Client: A methionine on one of the target's helices sits in the middle of this site. The target is Transcription regulator PadR N-terminal domain-containing protein, possibly just one domain of it.

Target sequence: MTFNTGAALLDAVVLAVVSKEGTYGYKITQDVRSIVEVSESTLYPVLRRLQKDSCLETYDMEFAGRNRRYYKITPNGMIRLDGYRREWKLYRKNIEHVLFGEN

The starting design, a 70-residue minibinder: SEAEVFAKLVTKLYAAVSDPSPASTRRFQRYFYRIRDVFDREPDPEVRLRKALAIIREGAAEHRRARAAQ

This is the structural model for those sequences.
Amino acid sequence: MTFNTGAALLDAVVLAVVSKEGTYGYKITQDVRSIVEVSESTLYPVLRRLQKDSCLETYDMEFAGRNRRYYKITPNGMIRLDGYRREWKLYRKNIEHVLFGEN
Amino acid sequence: SEAEVFAKLVTKLYAAVSDPSPASTRRFQRYFYRIRDVFDREPDPEVRLRKALAIIREGAAEHRRARAAQ
């Protein structure tokens, strides 16, 4: 189990958001910020790191008369997200056992 | 290894159901989790492979129908 850092949590949340529908960077940051209290200046480095790690890819697409940079999850990104989801389930179960004293 | 087989199947799925549009991401996600469920529940590696390939074929057929409707 390695899901134990704030950086891994942000990576997982960003991947989860993009995995539902490919979209442009500003939309991703707004969707993530509706769930976690972080700044855009914290989130753009996460997008760049995930792209460098080949977990996200980008393409340009016209939307409503604007040319925008879209992000799309890759096979590697989806496998990483799946790993984060499975690790989170174990982590959450262990924490809840301590916090609530029952299972 | 099972992990290597899974990664190859995920890559194959992506090739079968993806295009540049945002909508194709949703198809990829749905069929990905169906393959994940097979790998979680089916202990026989040959049956896992057969079921996963059938899921990929189903996804490819949905993708073709979606493109034909555009």
């Amino acid at each position: 189990m390695t899901f134990n850092t704030g950086a891994a949590l942000l990576d997982a949340v960003v991947l989860a958001v993009v995995s539902k529908e490919g979209t442009y960077g500003y939309k991703i940051t707004q969707d993530v910020r509706s769930i976690v209290e972080v700044s855009e200046s914290t989130l753009y480095p996460v997008l760049r790191r995930l792209q460098k790690d080949s977990c996200l890819e980008t393409y340009d697409m016209e939307f409503a008369g604007r040319n925008r940079r879209y992000y799309k999850i890759t096979p590697n990104g989806m496998i990483r997200l799946d790993g984060y989801r499975r690790e989170w389930k174990l982590y959450r179960k262990n924490i809840e056992h301590v916090l609530f004293g029952e299972n | 290894s099972e992990a290597e087989v899974f990664a190859k199947l995920v890559t194959k799925l992506y090739a079968a159901v993806s295009d540049p549009s945002p909508a194709s991401t949703r198809r990829f996600q749905r069929y990905f989790y169906r393959i994940r469920d097979v790998f979680d529940r089916e202990p026989d590696p040959e049956v896992r492979l057969r079921k996963a390939l059938a899921i990929i074929r189903e996804g490819a057929a949905e993708h073709r129908r979606a493109r034909a409707a555009q």

How do they meet?

Consultant: Every structure and outcome here is a computed prediction, with no laboratory measurement behind it. That methionine, Met78, shares a helix with Pro75, Ile79, Asp82, Arg85 and Arg86. The binder lays its second helix along this face and on toward the target's Ser19 and Glu21, while its first helix and connecting loop reach Glu57, Tyr59 and Lys72. Each mutant is compared with the incumbent, the best design so far.

Client: Take glutamine in place of Val10 with leucine in place of Phe28. The valine touches the target's Pro75 and Ile79, the phenylalanine its Ile73, Pro75 and Met78. What's the verdict?

Consultant: Unfavorable: predicted binding is far weaker, with no reliable docking arrangement. Both mutations probably thin out hydrophobic contact around Pro75, but this pair cannot show which matters more.

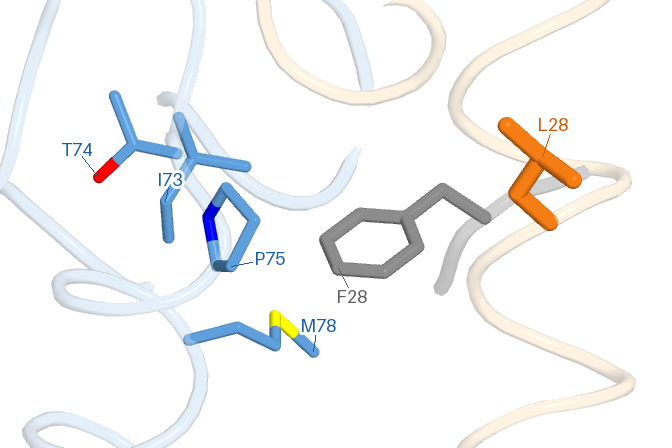
Leucine in place of Phe28, overlaid on the earlier pose near Ile73, Pro75 and Met78, with the old side chain gray, the new one orange and target residues blue. Throughout, dashed lines are the polar contacts of just the one model drawn; the text follows the consensus of the predictions, so the two can differ.

Client: The binder's Phe32 rests on the target's Met78, Ile79 and Asp82. Should lysine in its place be avoided?

Consultant: Yes, predicted binding drops steeply and the complex is poorly defined. Lysine might pair with the aspartate, but it likely makes a poor cover for the two greasy residues.

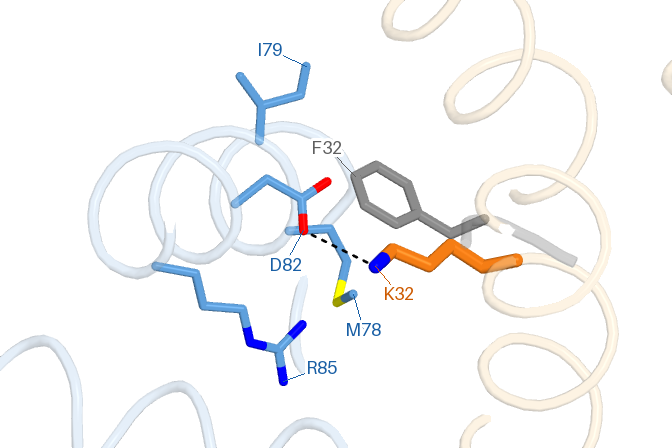
Lysine in place of Phe32, near the target's Met78, Ile79 and Asp82.

Client: Gln29 hydrogen-bonds to the target's Ser19 and touches Lys20 and Met78. Does phenylalanine in its place do anything?

Consultant: Yes, it greatly weakens modelled binding, leaving no dependable pose. A rigid ring with no hydrogen-bonding group may be ill suited to this partly polar spot.

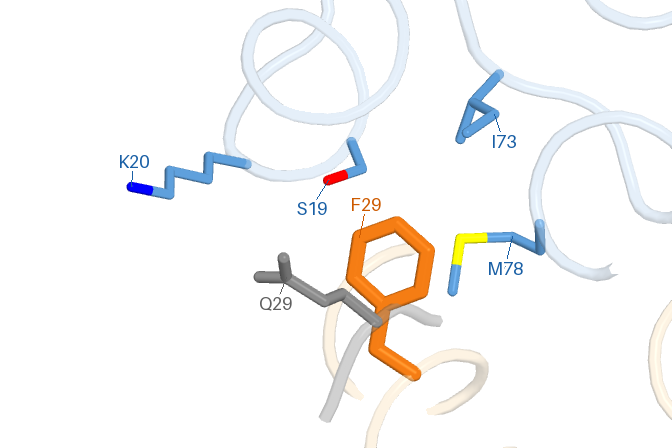
Phenylalanine in place of Gln29, near the target's Ser19, Lys20 and Met78.

Client: With aspartate in place of Phe28, the ring on the target's Ile73, Pro75 and Met78, does the binder hold more or less avidly?

Consultant: Much less avidly, the prediction suggests, and its placement becomes uncertain. A short, charged side chain would give up the ring's packing and be costly to bury.

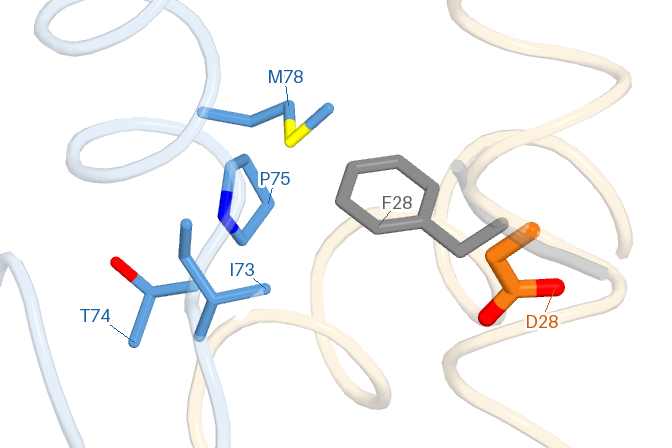
Aspartate in place of Phe28, overlaid on the earlier pose near the target's Ile73, Pro75 and Met78.

Client: Claim: isoleucine in place of Phe28, facing that same patch, beats the incumbent. Agree or disagree?

Consultant: Disagree; it is predicted to bind far worse, again without a settled pose. Hydrophobicity alone seems insufficient, so the ring's reach or flatness probably matters.

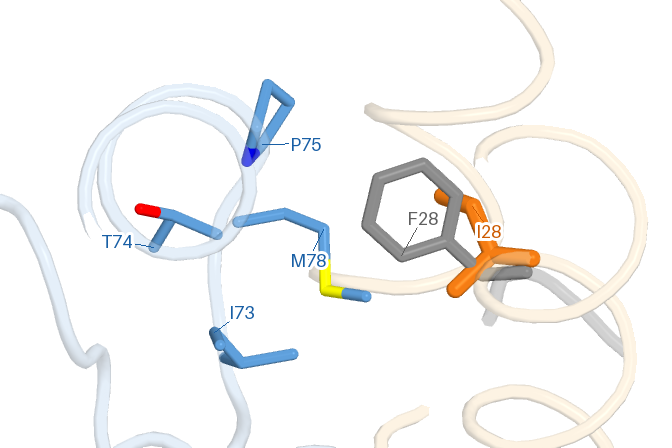
Isoleucine in place of Phe28, overlaid on the earlier pose near the target's Ile73, Pro75 and Met78.

Client: Tyr33 touches the target's Met78 and Arg85, hydrogen-bonding to the latter. Does phenylalanine in its place hurt?

Consultant: No, it helps predicted binding, and this mutant becomes the incumbent. The ring stays against Arg85 but loses the hydrogen bond and the Met78 contact. The hydroxyl appears dispensable, though the contacts don't explain the gain.

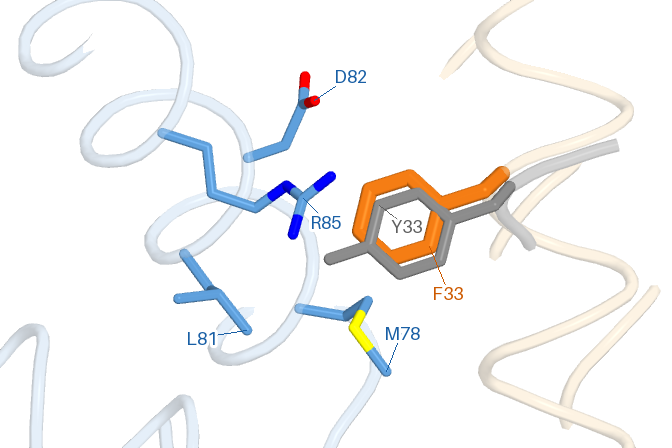
Phenylalanine in place of Tyr33, near the target's Met78 and Arg85.

Client: Thr25 leans on the target's Ser19 and Glu21. What's the verdict on serine in its place?

Consultant: Indifferent: no real change is predicted, so threonine stays. Serine keeps Glu21 and lets go of Ser19, while the binder's Pro20 picks up packing on Tyr59. Threonine's methyl seems to contribute little.

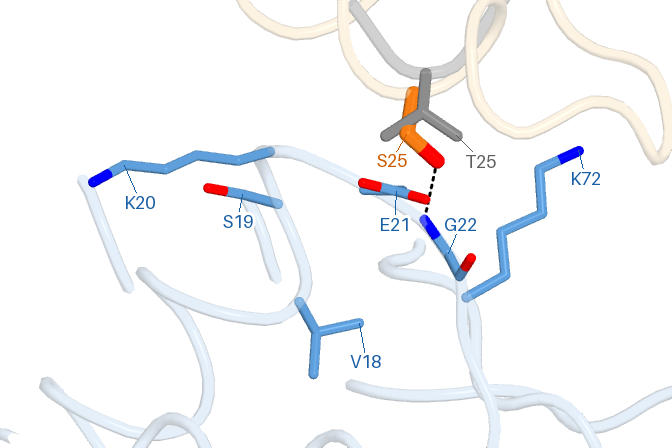
Serine in place of Thr25, near the target's Ser19 and Glu21.

Client: Should tyrosine in place of Phe32, over the target's Met78, Ile79 and Asp82, be avoided?

Consultant: Yes, computed binding falls. Tyrosine keeps Met78 and hydrogen-bonds to Asp82, but leaves Ile79. The new bond probably fails to repay the lost hydrophobic contact.

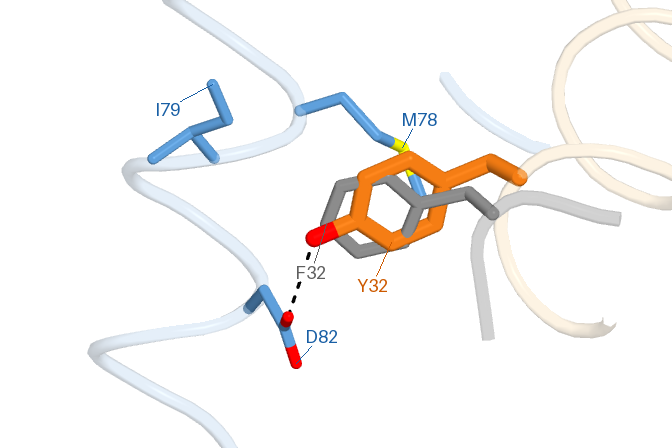
Tyrosine in place of Phe32, near the target's Met78, Ile79 and Asp82.

Client: Try histidine in place of Gln29 with valine in place of Arg36. The glutamine meets the target's Ser19, Lys20 and Met78; the arginine forms a salt bridge with its Asp82, close to its Arg86. Does the pair do anything?

Consultant: Yes, it strengthens predicted binding, and both mutations join Phe33 in the incumbent. His29 touches Ser19 and Met78 without the hydrogen bond, and Val36 rests on Asp82. Relieving repulsion from Arg86 may outweigh losing the salt bridge, but neither mutation can be credited alone.

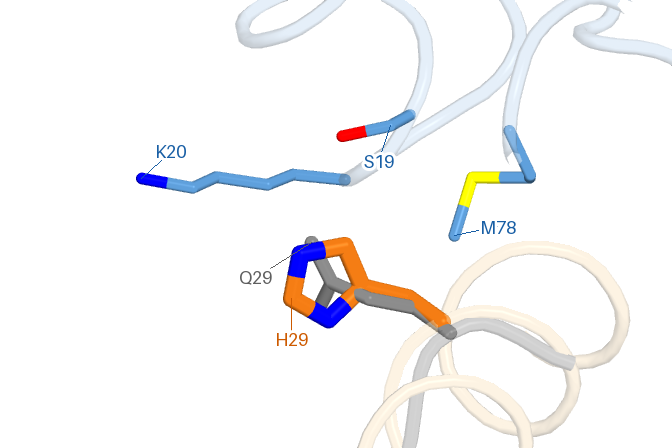
Histidine in place of Gln29, near the target's Ser19, Lys20 and Met78.

Client: In this incumbent, Phe32 still covers the target's Met78, Ile79 and Asp82. With tyrosine in its place, is binding more or less avid?

Consultant: Far less avid, going by the prediction. Tyrosine holds only Met78, and elsewhere the binder's Val10 loses Ile79 and its Val36 loses Asp82. Accommodating the hydroxyl may disturb the surrounding fit.

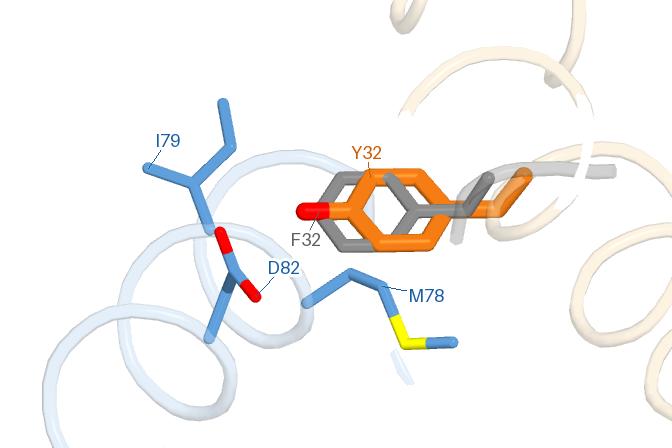
Tyrosine in place of Phe32, beside the target's Met78, Ile79 and Asp82.

Client: Claim: serine in place of Thr25, which still touches the target's Ser19 and Glu21, improves this incumbent. Agree?

Consultant: Disagree; modelled binding is about equal, and threonine remains. Serine again keeps only Glu21. The binder gains a backbone hydrogen bond to Gly22 and loses one to Tyr59, which may roughly cancel.

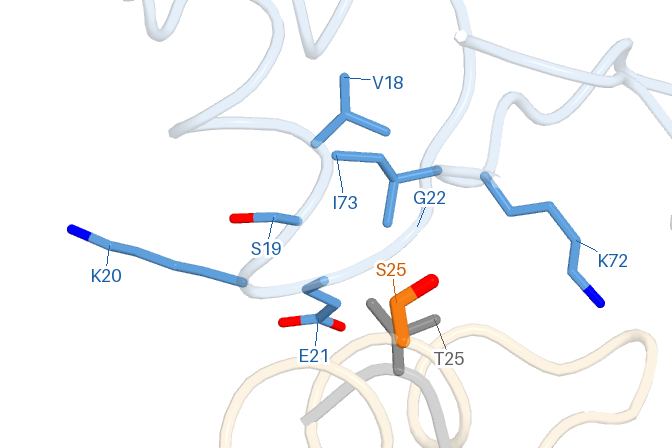
Serine in place of Thr25, near the target's Ser19, Glu21 and Gly22.

Client: Does leucine in place of Phe28, by itself, hurt? The ring still lies on the target's Ile73, Pro75 and Met78.

Consultant: Yes, it badly hurts predicted binding. Leucine finds no lasting contact with the target, and the binder's His29 slips off Met78. Like isoleucine, it apparently cannot fill the ring's space.

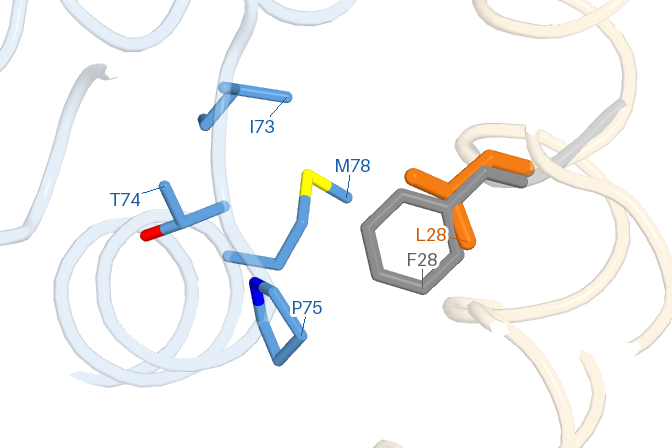
Leucine in place of Phe28, near the target's Ile73, Pro75 and Met78.

Client: His29 touches the target's Ser19 and Met78. What's the verdict on arginine in its place?

Consultant: Favorable: stronger predicted binding, so Arg29 enters the incumbent. It keeps both contacts, restores the hydrogen bond to Ser19 and reaches Lys20. A long, flexible chain with a polar tip probably suits this mixed surface, even with the target's positive Arg85 nearby.

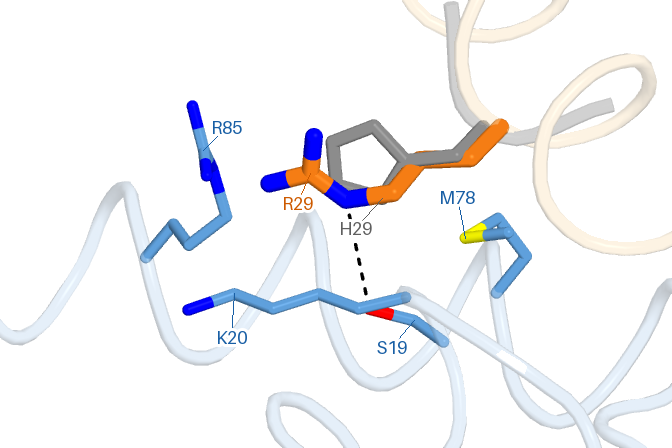
Arginine in place of His29, near the target's Ser19, Lys20, Met78 and Arg85.

Client: Consider tyrosine in place of Phe32 with glutamate in place of Phe33. The first ring covers the target's Met78, Ile79 and Asp82, the second its Arg85. Should the combination be avoided?

Consultant: Yes, predicted binding drops. Tyr32 again trades Ile79 for a hydrogen bond to Asp82, and Glu33 makes no stable contact, despite carrying the opposite charge to Arg85. Either could contribute to the loss.

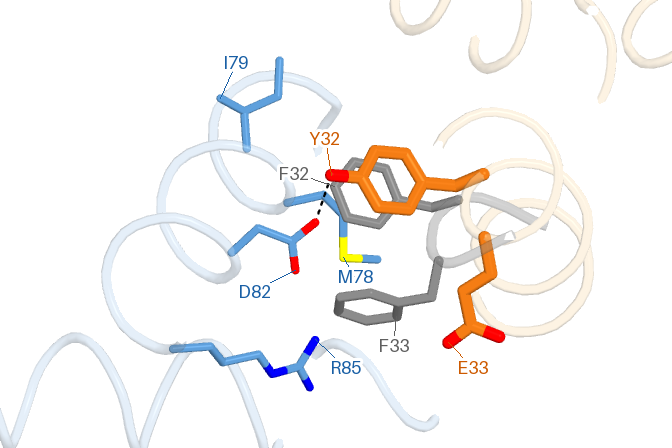
Tyrosine in place of Phe32 and glutamate in place of Phe33, near the target's Met78, Ile79, Asp82 and Arg85.

Client: Does tyrosine in place of Phe32 do anything alone, on those same three target residues, now that the binder has Arg29?

Consultant: Yes, it weakens computed binding. Tyrosine bonds to Asp82 and keeps Met78, but both it and the binder's Val10 lose Ile79, and Arg29 loses its hydrogen bond to Ser19. So tyrosine could account for the previous loss, leaving glutamate's effect unclear.

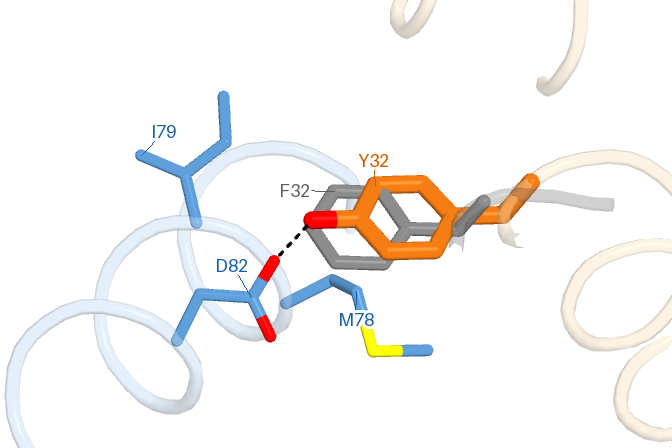
Tyrosine in place of Phe32, shown with the target's Met78, Ile79 and Asp82.

Client: Combine leucine in place of Phe28 with tyrosine in place of Phe32. The first ring now touches the target's Ile73, Thr74, Pro75 and Met78, the second Met78, Ile79 and Asp82. More or less avid?

Consultant: Much less avid in the prediction, with no trustworthy arrangement of the complex. Each mutation is unfavorable alone, and together they likely disrupt packing on both sides of Met78.

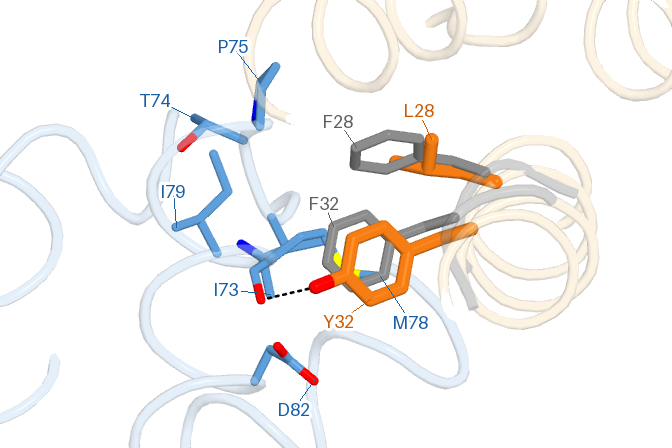
Leucine in place of Phe28 and tyrosine in place of Phe32, near the target's Ile73, Pro75, Met78, Ile79 and Asp82.

Client: Claim: tryptophan in place of Phe32, over the target's Met78, Ile79 and Asp82, makes a better binder. Agree?

Consultant: Disagree; it is expected to bind far worse. Tryptophan retains Met78 and Ile79 but loses Asp82, and the binder's Phe28 comes off Thr74. Those modest changes hardly explain so large a drop, though the bigger ring may crowd the interface.

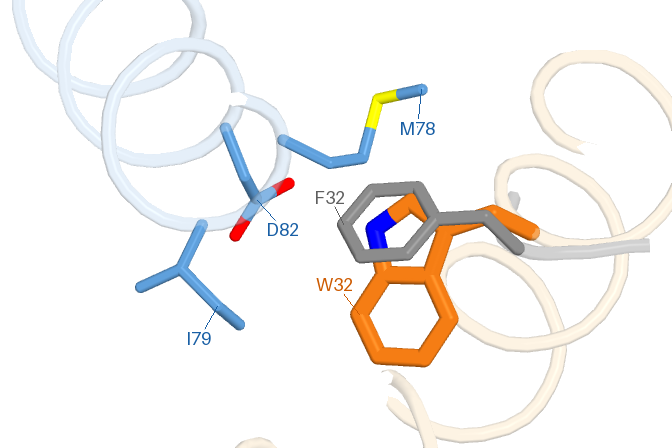
Tryptophan in place of Phe32, near the target's Met78, Ile79 and Asp82.

Client: Val36 rests on the target's Asp82, and Asp40 forms a salt bridge with its Arg86. Does asparagine in place of Val36, with glutamine in place of Asp40, hurt?

Consultant: Yes, it hurts modelled binding. Asn36 hydrogen-bonds to Asp82, but Gln40 has no consistent partner. Losing the salt bridge is a plausible cause, though losing valine's packing could matter too.

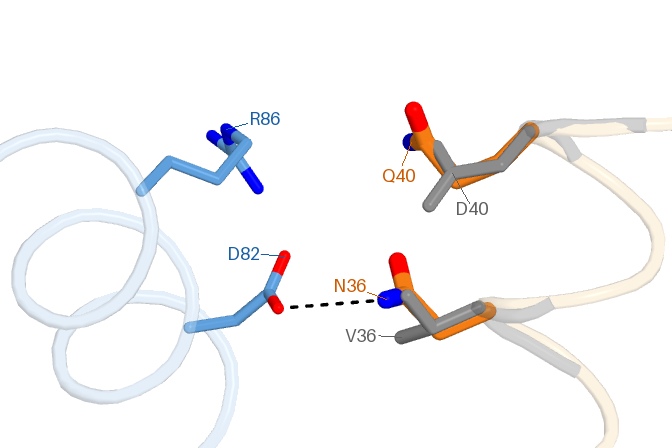
Asparagine in place of Val36 and glutamine in place of Asp40, near the target's Asp82 and Arg86.

Client: Which design is best overall?

Consultant: The one with arginine in place of Gln29, phenylalanine in place of Tyr33 and valine in place of Arg36. It is predicted to bind far better than the start, with a confidently modelled interface.

Its sequence: SEAEVFAKLVTKLYAAVSDPSPASTRRFRRYFFRIVDVFDREPDPEVRLRKALAIIREGAAEHRRARAAQ

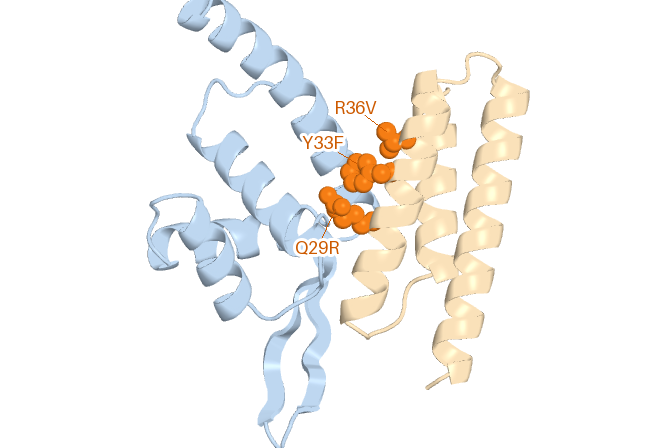
The whole final complex, with the target pale blue, the binder pale orange and side chains that differ from the start as orange spheres.

Client: So what does this target want from a binder?

Consultant: Above all, the predictions favor phenylalanine at binder positions 28 and 32, covering the target's hydrophobic patch of Ile73, Pro75, Met78 and Ile79. Avoid leucine, isoleucine or aspartate at 28, and lysine, tyrosine or tryptophan at 32.

Around that core, they favor a long side chain with a polar tip at 29, able to reach the target's Ser19: arginine does best and phenylalanine poorly. At 33 they prefer phenylalanine to tyrosine against Arg85, while 25 accepts threonine or serine. Valine at 36 and aspartate at 40 suit the target's Asp82 and Arg86, though the evidence comes only from paired mutations.

The binder's Phe6, Val10, Tyr14, connecting loop and Arg26 complete the interface, but none is varied alone. Overall, the predictions favor preserving the close fit of the two central rings, and disfavor trading their hydrophobic contact for an extra hydrogen bond.